The target is ferrous iron transport protein A from Eggerthellaceae.

Target sequence: MVLTTVQSGKDYIIHAVTGEGDTRLHLGSMGFVPGTKLSVVSRLGGNLIVSVKGSRVALDEKLAKCVMV

Starting nanobody, numbered sequentially along the chain: EVQLVESGGGLVKPGGSLRLSCAASGFTFSAYSMAWFRQAPGKEREFVSAINSGGRTYYADSVKGRFTISRDNAKNSLYLQMNSLRAEDTAVYYCAAAIILGDSGSIPELYEYWGQGTLVTVSS

Computed backbone of the complex, before any changes:
């Protein structure tokens, strides 16, 4: 399922990260890779604030749609 | 402990210039998006400018061409050069920081850390 559709406050494991080139590499450098656990802390419109590897990371909607759990 | 400390505010005549600084500590500065917001009395906090971890800059339409944001990752510092100042620029200016992936750097609710603010007064 796409990260934008998950329930806030639940833990998920990243299954895949889609997109090409710099997008995938940038997400991967911040820990968004298959096998990583994350949770959605809050939402603001299409923006998600996630907790990943102990860090708070804000994702815009475009990037959040690239993360499959 | 994270700290953001603004400085450089003051009283300046219309048409004048000021340079704001924000000294950061307690986090990996180079990984963070940094921004300036401002708040005039009785108004909501307003986006001024942002610079992402890759150095891409963003400006509110009201300040484009007059203000320049920059960062120095070696000094853990954020700057705002303000030229051609006007009375409408009078506000408390805040430094803010967050890890933001994408182009949402103008949204204040995404920012995790905030400074105390520095007052800029533009008056004759």
């Amino acid at each position: 399922m796409v990260l934008t559709t998950v329930q806030s406050g639940k833990d998920y494991i990243i299954h895949a990260v889609t997109g090409e080139g710099d997008t995938r590499l940038h997400l991967g450098s911040m820990g968004f890779v298959p096998g990583t656990k994350l949770s959605v802390v809050s939402r603001l419109g299409g923006n998600l604030i996630v907790s990943v590897k102990g860090s708070r990371v804000a994702l815009d909607e475009k990037l959040a749609k690239c993360v499959m759990v | 402990e994270v700290q953001l400390v603004e400085s450089g505010g003051g009283l300046v005549k219309p048409g004048g210039s000021l340079r704001l600084s924000c000294a950061a500590s307690g986090f990996t500065f180079s990984a963070y998006s940094m921004a300036w917001f401002r708040q005039a009395p009785g108004k909501e906090r307003e986006f001024v400018s942002a610079i992402n971890s890759g150095g891409r800059t963003y400006y509110a339409d009201s300040v484009k061409g007059r203000f320049t944001i920059s960062r120095d990752n070696a000094k853990n510092s954020l700057y705002l050069q303000m030229n051609s100042l006007r009375a409408e620029d009078t506000a408390v200016y805040y430094c803010a920081a967050a890890i933001i992936l994408g182009d949402s750097g103008s949204i204040p609710e995404l920012y995790e850390y905030w400074g105390q603010g520095t007052l800029v007064t533009v008056s004759s």

All structures and binding outcomes here are computational estimates, and none has been measured.

The first mutant changes CDR3 of the starting nanobody, the initial reference, with I107A and Y111H, and is predicted to impair binding severely. Binder I107 only grazes target L44 and N47, and Y111 only grazes target R56, yet the mutant has no reliable pose. These side chains may help shape the loop.

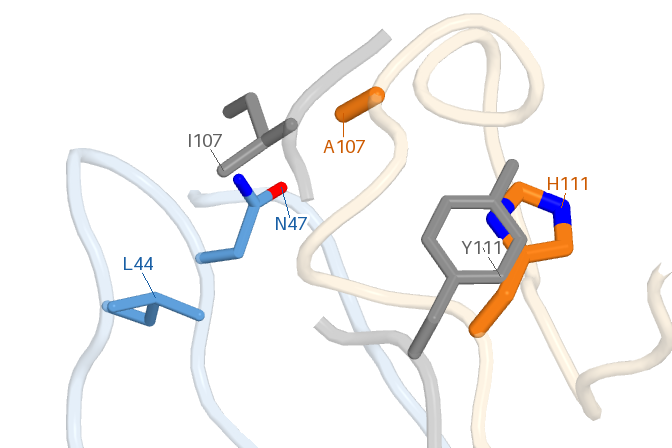
I107A and Y111H near target L44 and N47, with old side chains gray, new ones orange and target residues blue. Here and below, any dashes link polar atoms that lie close in one sampled model; the text counts only contacts that most of the models share.

L101I with S104Y is expected to reduce affinity greatly. Binder L101 lies against target H26, M30, V57 and L59 and pairs its backbone with A58 and D60, while binder S104 hydrogen-bonds to target N47. The mutant cannot be placed confidently; altered branching or the bulky tyrosine could be responsible.

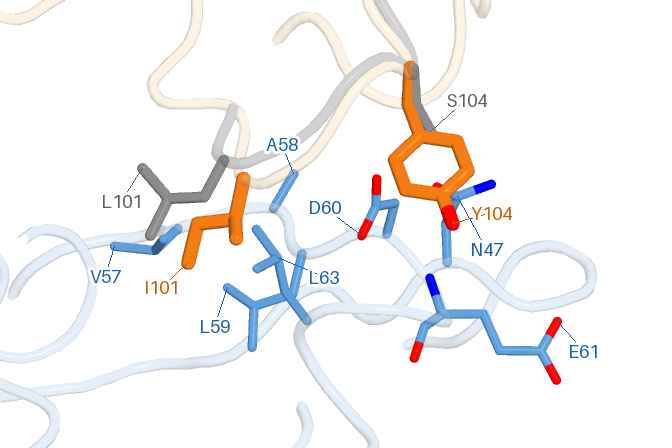
L101I and S104Y overlaid on the reference pose, near target N47, V57 and L59.

Combining I99L and G102W strongly impairs predicted binding. Binder I99 contacts target M30 and V57 and makes a backbone hydrogen bond with A58; binder G102 skims target D60 and L63. No dependable complex emerges, possibly because tryptophan needs room that glycine does not.

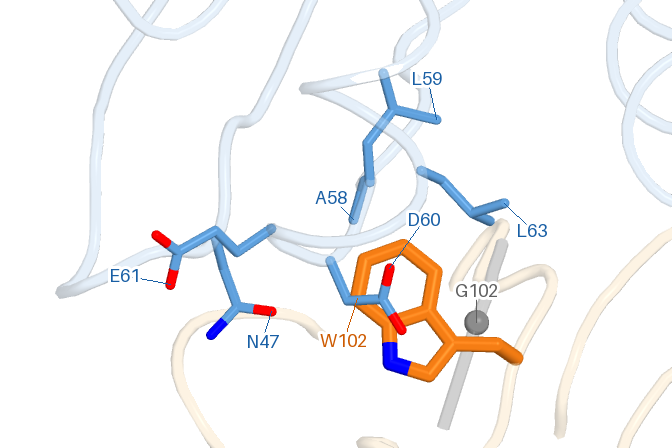
G102W overlaid on the reference pose, near target D60 and L63.

With G102S and E109M, a large loss of affinity is expected. Binder E109 rests on target L44, which might seem to suit methionine, but the mutant's pose is uncertain. Even serine may restrict the backbone at binder position 102, though the two effects cannot be separated.

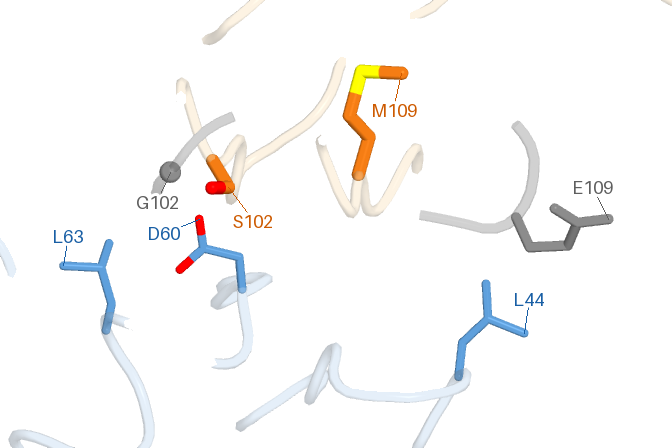
E109M and G102S overlaid on the reference pose, beside target L44, D60 and L63.

E109M paired with L110W is predicted to impair binding sharply. Binder L110 sits against target N47, I49 and A58, with a backbone hydrogen bond to R56. The mutant yields no trustworthy placement, and an indole may fit poorly against these target strands.

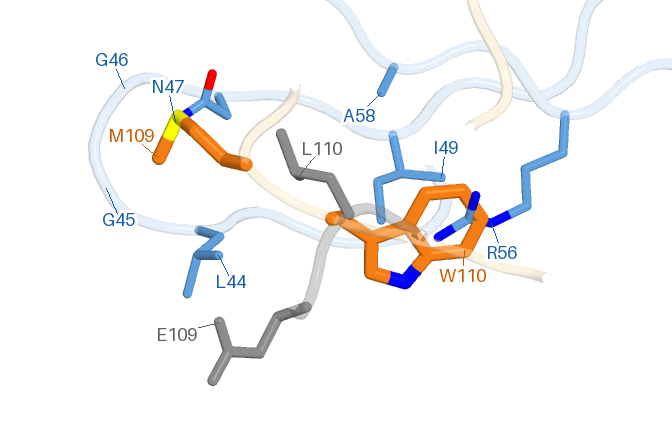
L110W and E109M overlaid on the reference pose, near target L44, N47, I49 and R56.

I99M and E112W together are expected to reduce affinity. Binder I99 touches target M30 and V57, and binder E112 lies against the oppositely charged target R56. The new contacts are uncertain, but added flexibility at 99 or lost charge at 112 could matter.

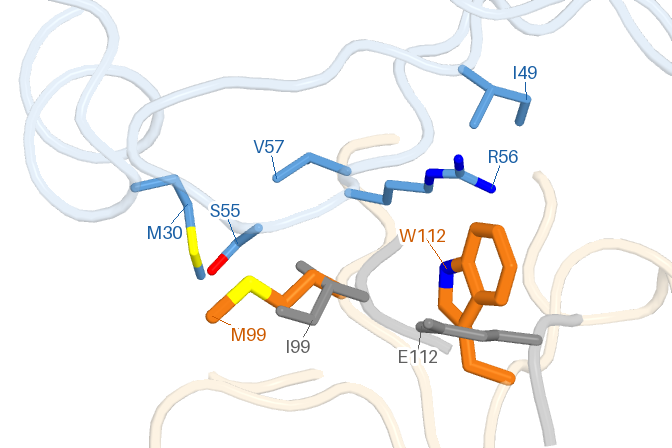
I99M and E112W with target M30, R56 and V57.

A31N in CDR1, together with L101V, is predicted to improve binding. Binder N31 brushes target M30, where alanine has no steady contact. Binder V101 keeps the backbone bonds and its packing against target M30 and L59, trading H26 and V57 for L63, while binder L110 loses target I49. Neither change can take sole credit, and this mutant becomes the reference.

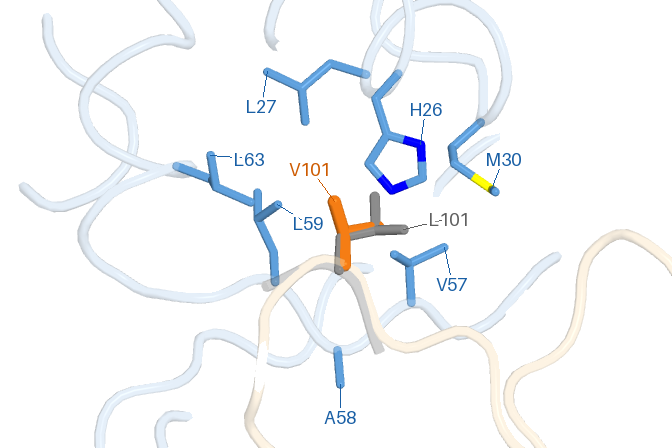
L101V among target H26, M30, V57, L59 and L63.

In CDR2, S53D and G54L are expected to enhance affinity. Binder S53 hardly reaches target H26 and M30, whereas D53 contacts both and hydrogen-bonds to H26. Binder L54 adds packing against that histidine, which glycine lacks. An acceptor for the ring's NH and a nonpolar neighbor plausibly suit this helical site. Both changes carry forward.

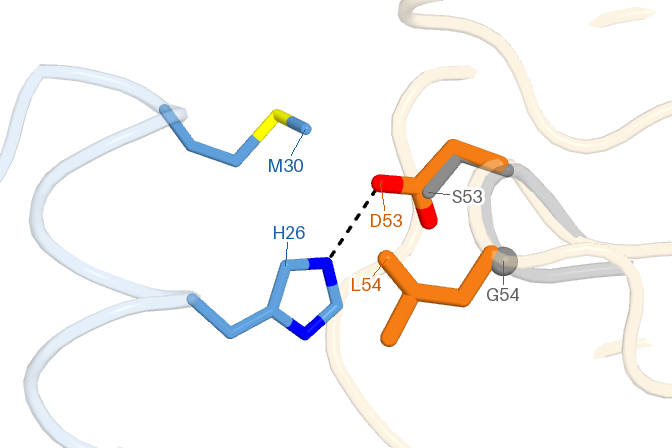
S53D and G54L beside target H26 and M30.

For L54Q plus E112W, the prediction is impaired binding. Binder Q54 still meets target H26, and W112 still meets target R56. Binder I100 gains packing against target A58, but binder L110 loses its backbone bond to R56. That loss, the missing negative charge or a more polar residue at 54 may contribute.

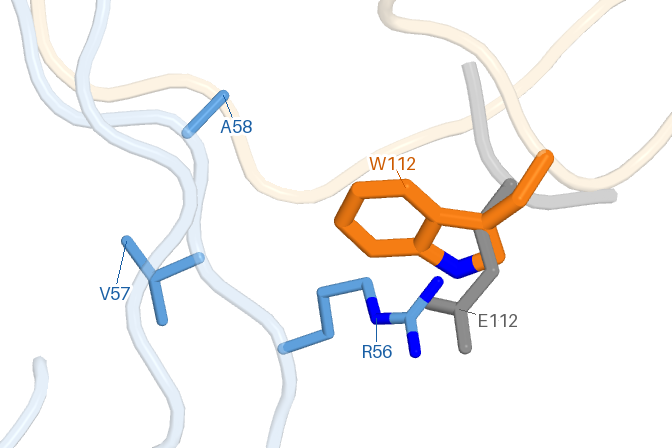
E112W next to target R56, V57 and A58.

N31S with V101L leaves predicted affinity essentially unchanged. Binder S31 contacts target M30 more fully than asparagine does. Binder V101, touching target H26, M30 and L59 in this reference, gives way to a leucine that exchanges H26 for F32 and V57, and binder I107 loses target G45. The reference stays.

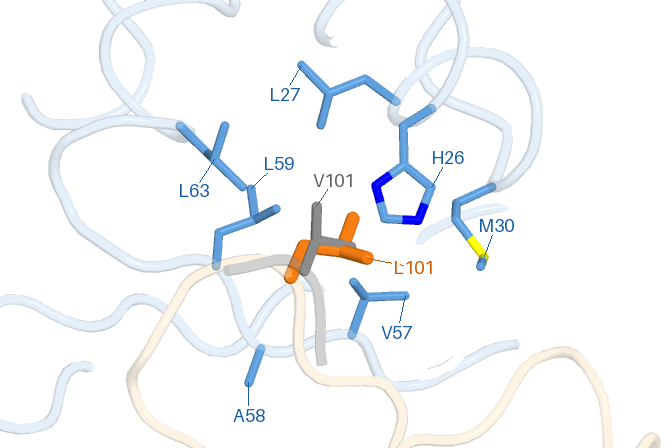
V101L among target H26, M30, V57 and L59.

N52S with V101L is predicted to improve binding. Binder L101 again reaches target V57 instead of H26, binder N31 settles against target M30, and binder I107 loses target G45. Comparison with the previous mutant suggests a benefit from S52 or from keeping N31, but neither residue at 52 steadily touches the target, so contacts leave its role unexplained. This is the new reference.

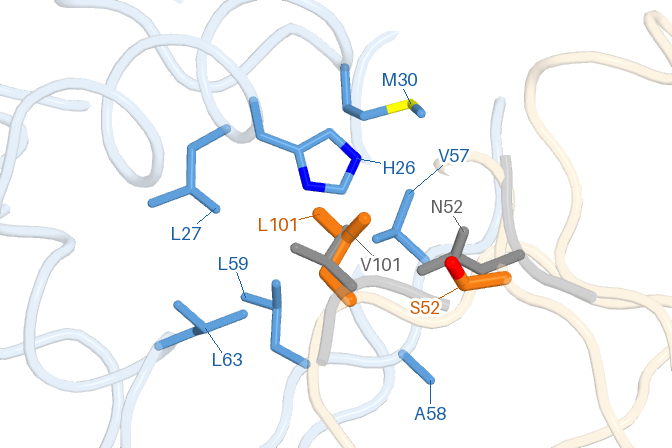
V101L and N52S, with target H26, M30, V57 and L59.

G102V and E112Q are expected to reduce affinity steeply. They branch the binder glycine beside target D60 and L63 and remove the charge beside target R56, leaving no reliable pose. Every replacement of G102 accompanies a large predicted loss, suggesting that the loop needs glycine, although none is tested alone.

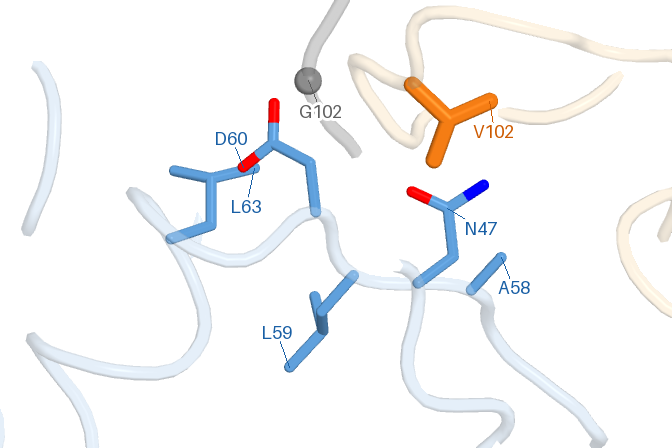
G102V near target L59, D60 and L63.

The isomer swaps I99L and I100L impair predicted binding. Binder L99 adds target M30 and R56 to its V57 contact, and binder L100 presses more closely on target A58. Binder L101 gains target H26 and L27, while binder N31 loses M30. The broader contact does not explain the result; beta-branched isoleucines may better support an extended backbone.

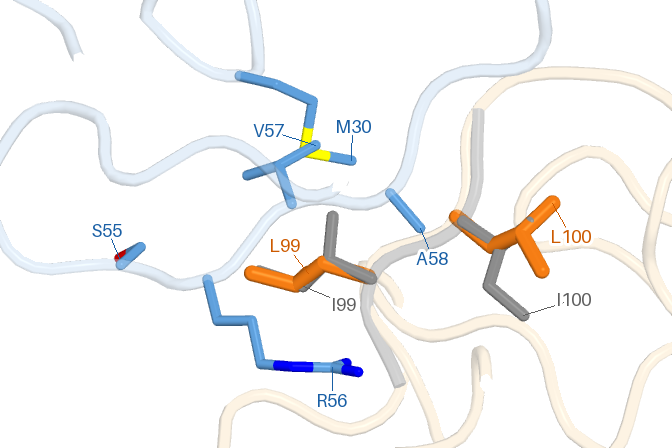
I99L and I100L along target M30, R56, V57 and A58.

D103Y with L110V is expected to reduce affinity substantially. Binder Y103 gains a backbone bond to target D60, and binder I100 and L101 gain packing. However, V110 retains only its backbone bond to target R56, losing L44, N47 and A58, and binder S104 loses its bond to N47. Valine may be too short to cover this surface.

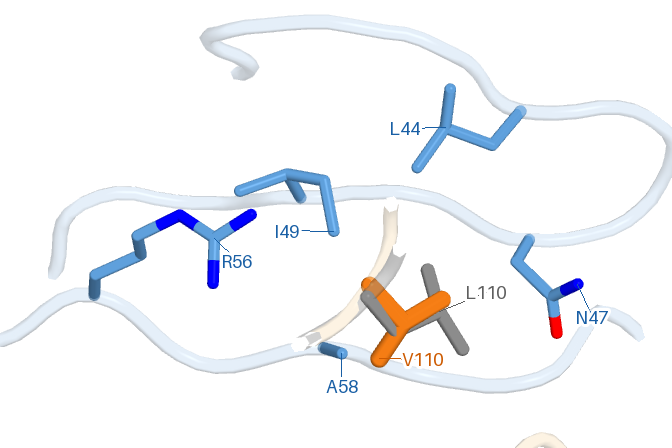
L110V facing target L44, N47, R56 and A58.

For N31V and D53S, binding is predicted to be heavily impaired. Binder V31 only skims target M30, and binder S53 gives up the hydrogen bond to target H26. Although binder L101 gains contact with H26, this apparently cannot replace the hold of CDR1 and CDR2 on the helix.

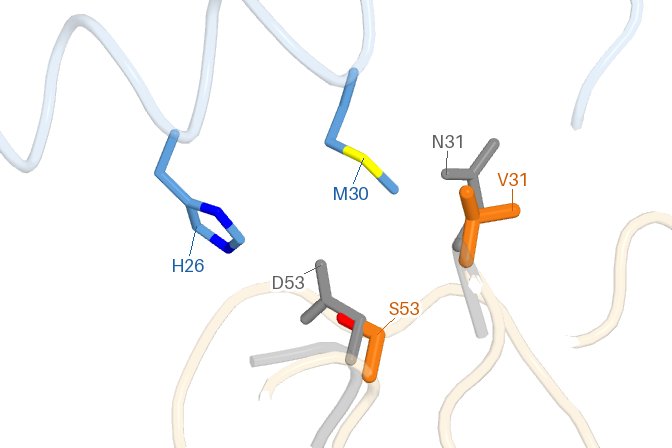
D53S and N31V beside target H26 and M30.

N31Y with D53S is likewise expected to reduce affinity greatly. Binder Y31 preserves packing against target M30, but binder S53 merely grazes target H26. The lost aspartate hydrogen bond is common to both mutants and is the likeliest cause, although both also remove N31.

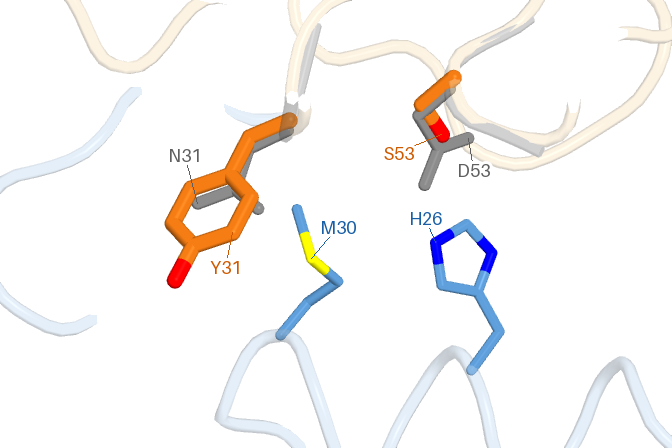
N31Y and D53S beside target H26 and M30.

L101G and L110Y are predicted to impair binding. Binder G101 keeps its backbone bonds but sheds packing against target M30, V57 and L59. Binder Y110 keeps leucine's contacts, adding target I49 and a hydrogen bond to D60. Elsewhere in the binder, I99 and E109 gain contacts while N31, L54 and S104 lose theirs. Vacating the hydrophobic patch may outweigh the gains.

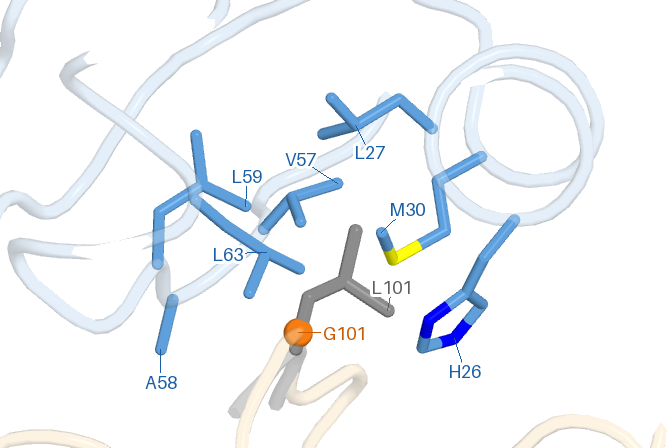
L101G opposite target M30, V57 and L59.

With L101K and L110I, expected affinity falls sharply. Both binder leucines cover largely nonpolar target surface in the reference, and the mutant cannot be positioned reliably. Burying a charge among target M30, V57 and L59 is probably costly, and altered branching at binder position 110 may add to it.

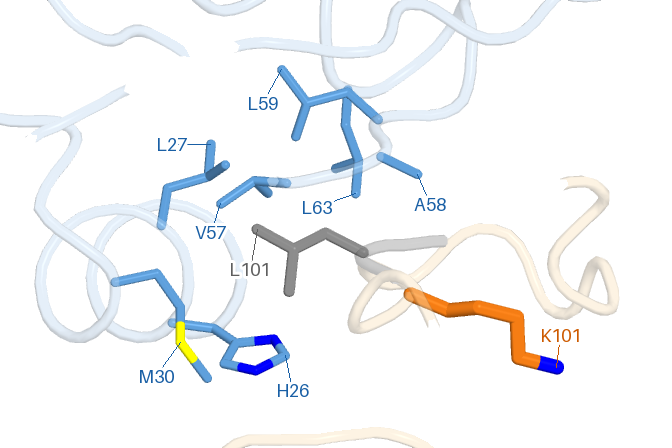
L101K overlaid on the reference pose, among target M30, V57 and L59.

I100F plus L101I is predicted to impair binding severely. Binder F100 packs against target A58 and D60, where isoleucine only grazes A58, and binder I101 adds target H26, L27 and L63. Meanwhile binder N31, S104 and L110 lose contacts with target M30, N47 and L44, respectively. Extra central packing may displace the edges of the interface.

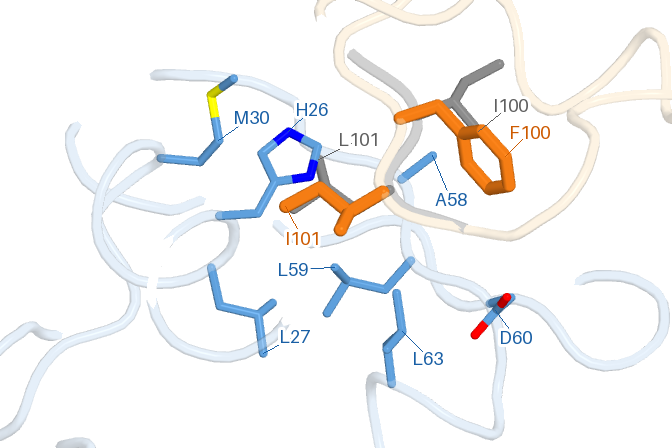
L101I and I100F among target H26, L27, M30, A58 and D60.

The best design overall carries A31N, N52S, S53D and G54L, with leucine restored at 101, and is predicted to bind far better than the start, with a confidently modelled interface.

Final sequence: EVQLVESGGGLVKPGGSLRLSCAASGFTFSNYSMAWFRQAPGKEREFVSAISDLGRTYYADSVKGRFTISRDNAKNSLYLQMNSLRAEDTAVYYCAAAIILGDSGSIPELYEYWGQGTLVTVSS

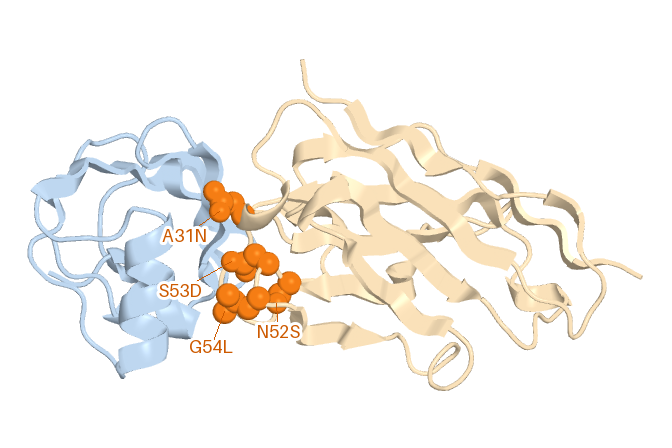
The final complex, with the target pale blue, the binder pale orange and side chains that differ from the start as orange spheres.

The predictions favor a binder whose CDR3 pairs its backbone with target A58 and D60 through positions 99 and 101. Isoleucine suits binder position 99, against target V57, and leucine or valine suits 101, against target M30 and L59. Binder L110 covers target L44, N47 and A58, supported by a small hydroxyl at 104 for target N47 and glutamates at 109 and 112 against target L44 and R56. On the target helix, the favored partners are binder N31 against M30, and a hydrogen-bonding D53 with a nonpolar L54 against H26.

The predictions disfavor replacing binder G102 or D53, placing glycine, lysine or isoleucine at 101, and reshaping positions 99, 100, 110 or 112, though all of this rests on paired changes. Added contact alone is a poor guide: the favored design preserves CDR3 and extends the interface through CDR1 and CDR2.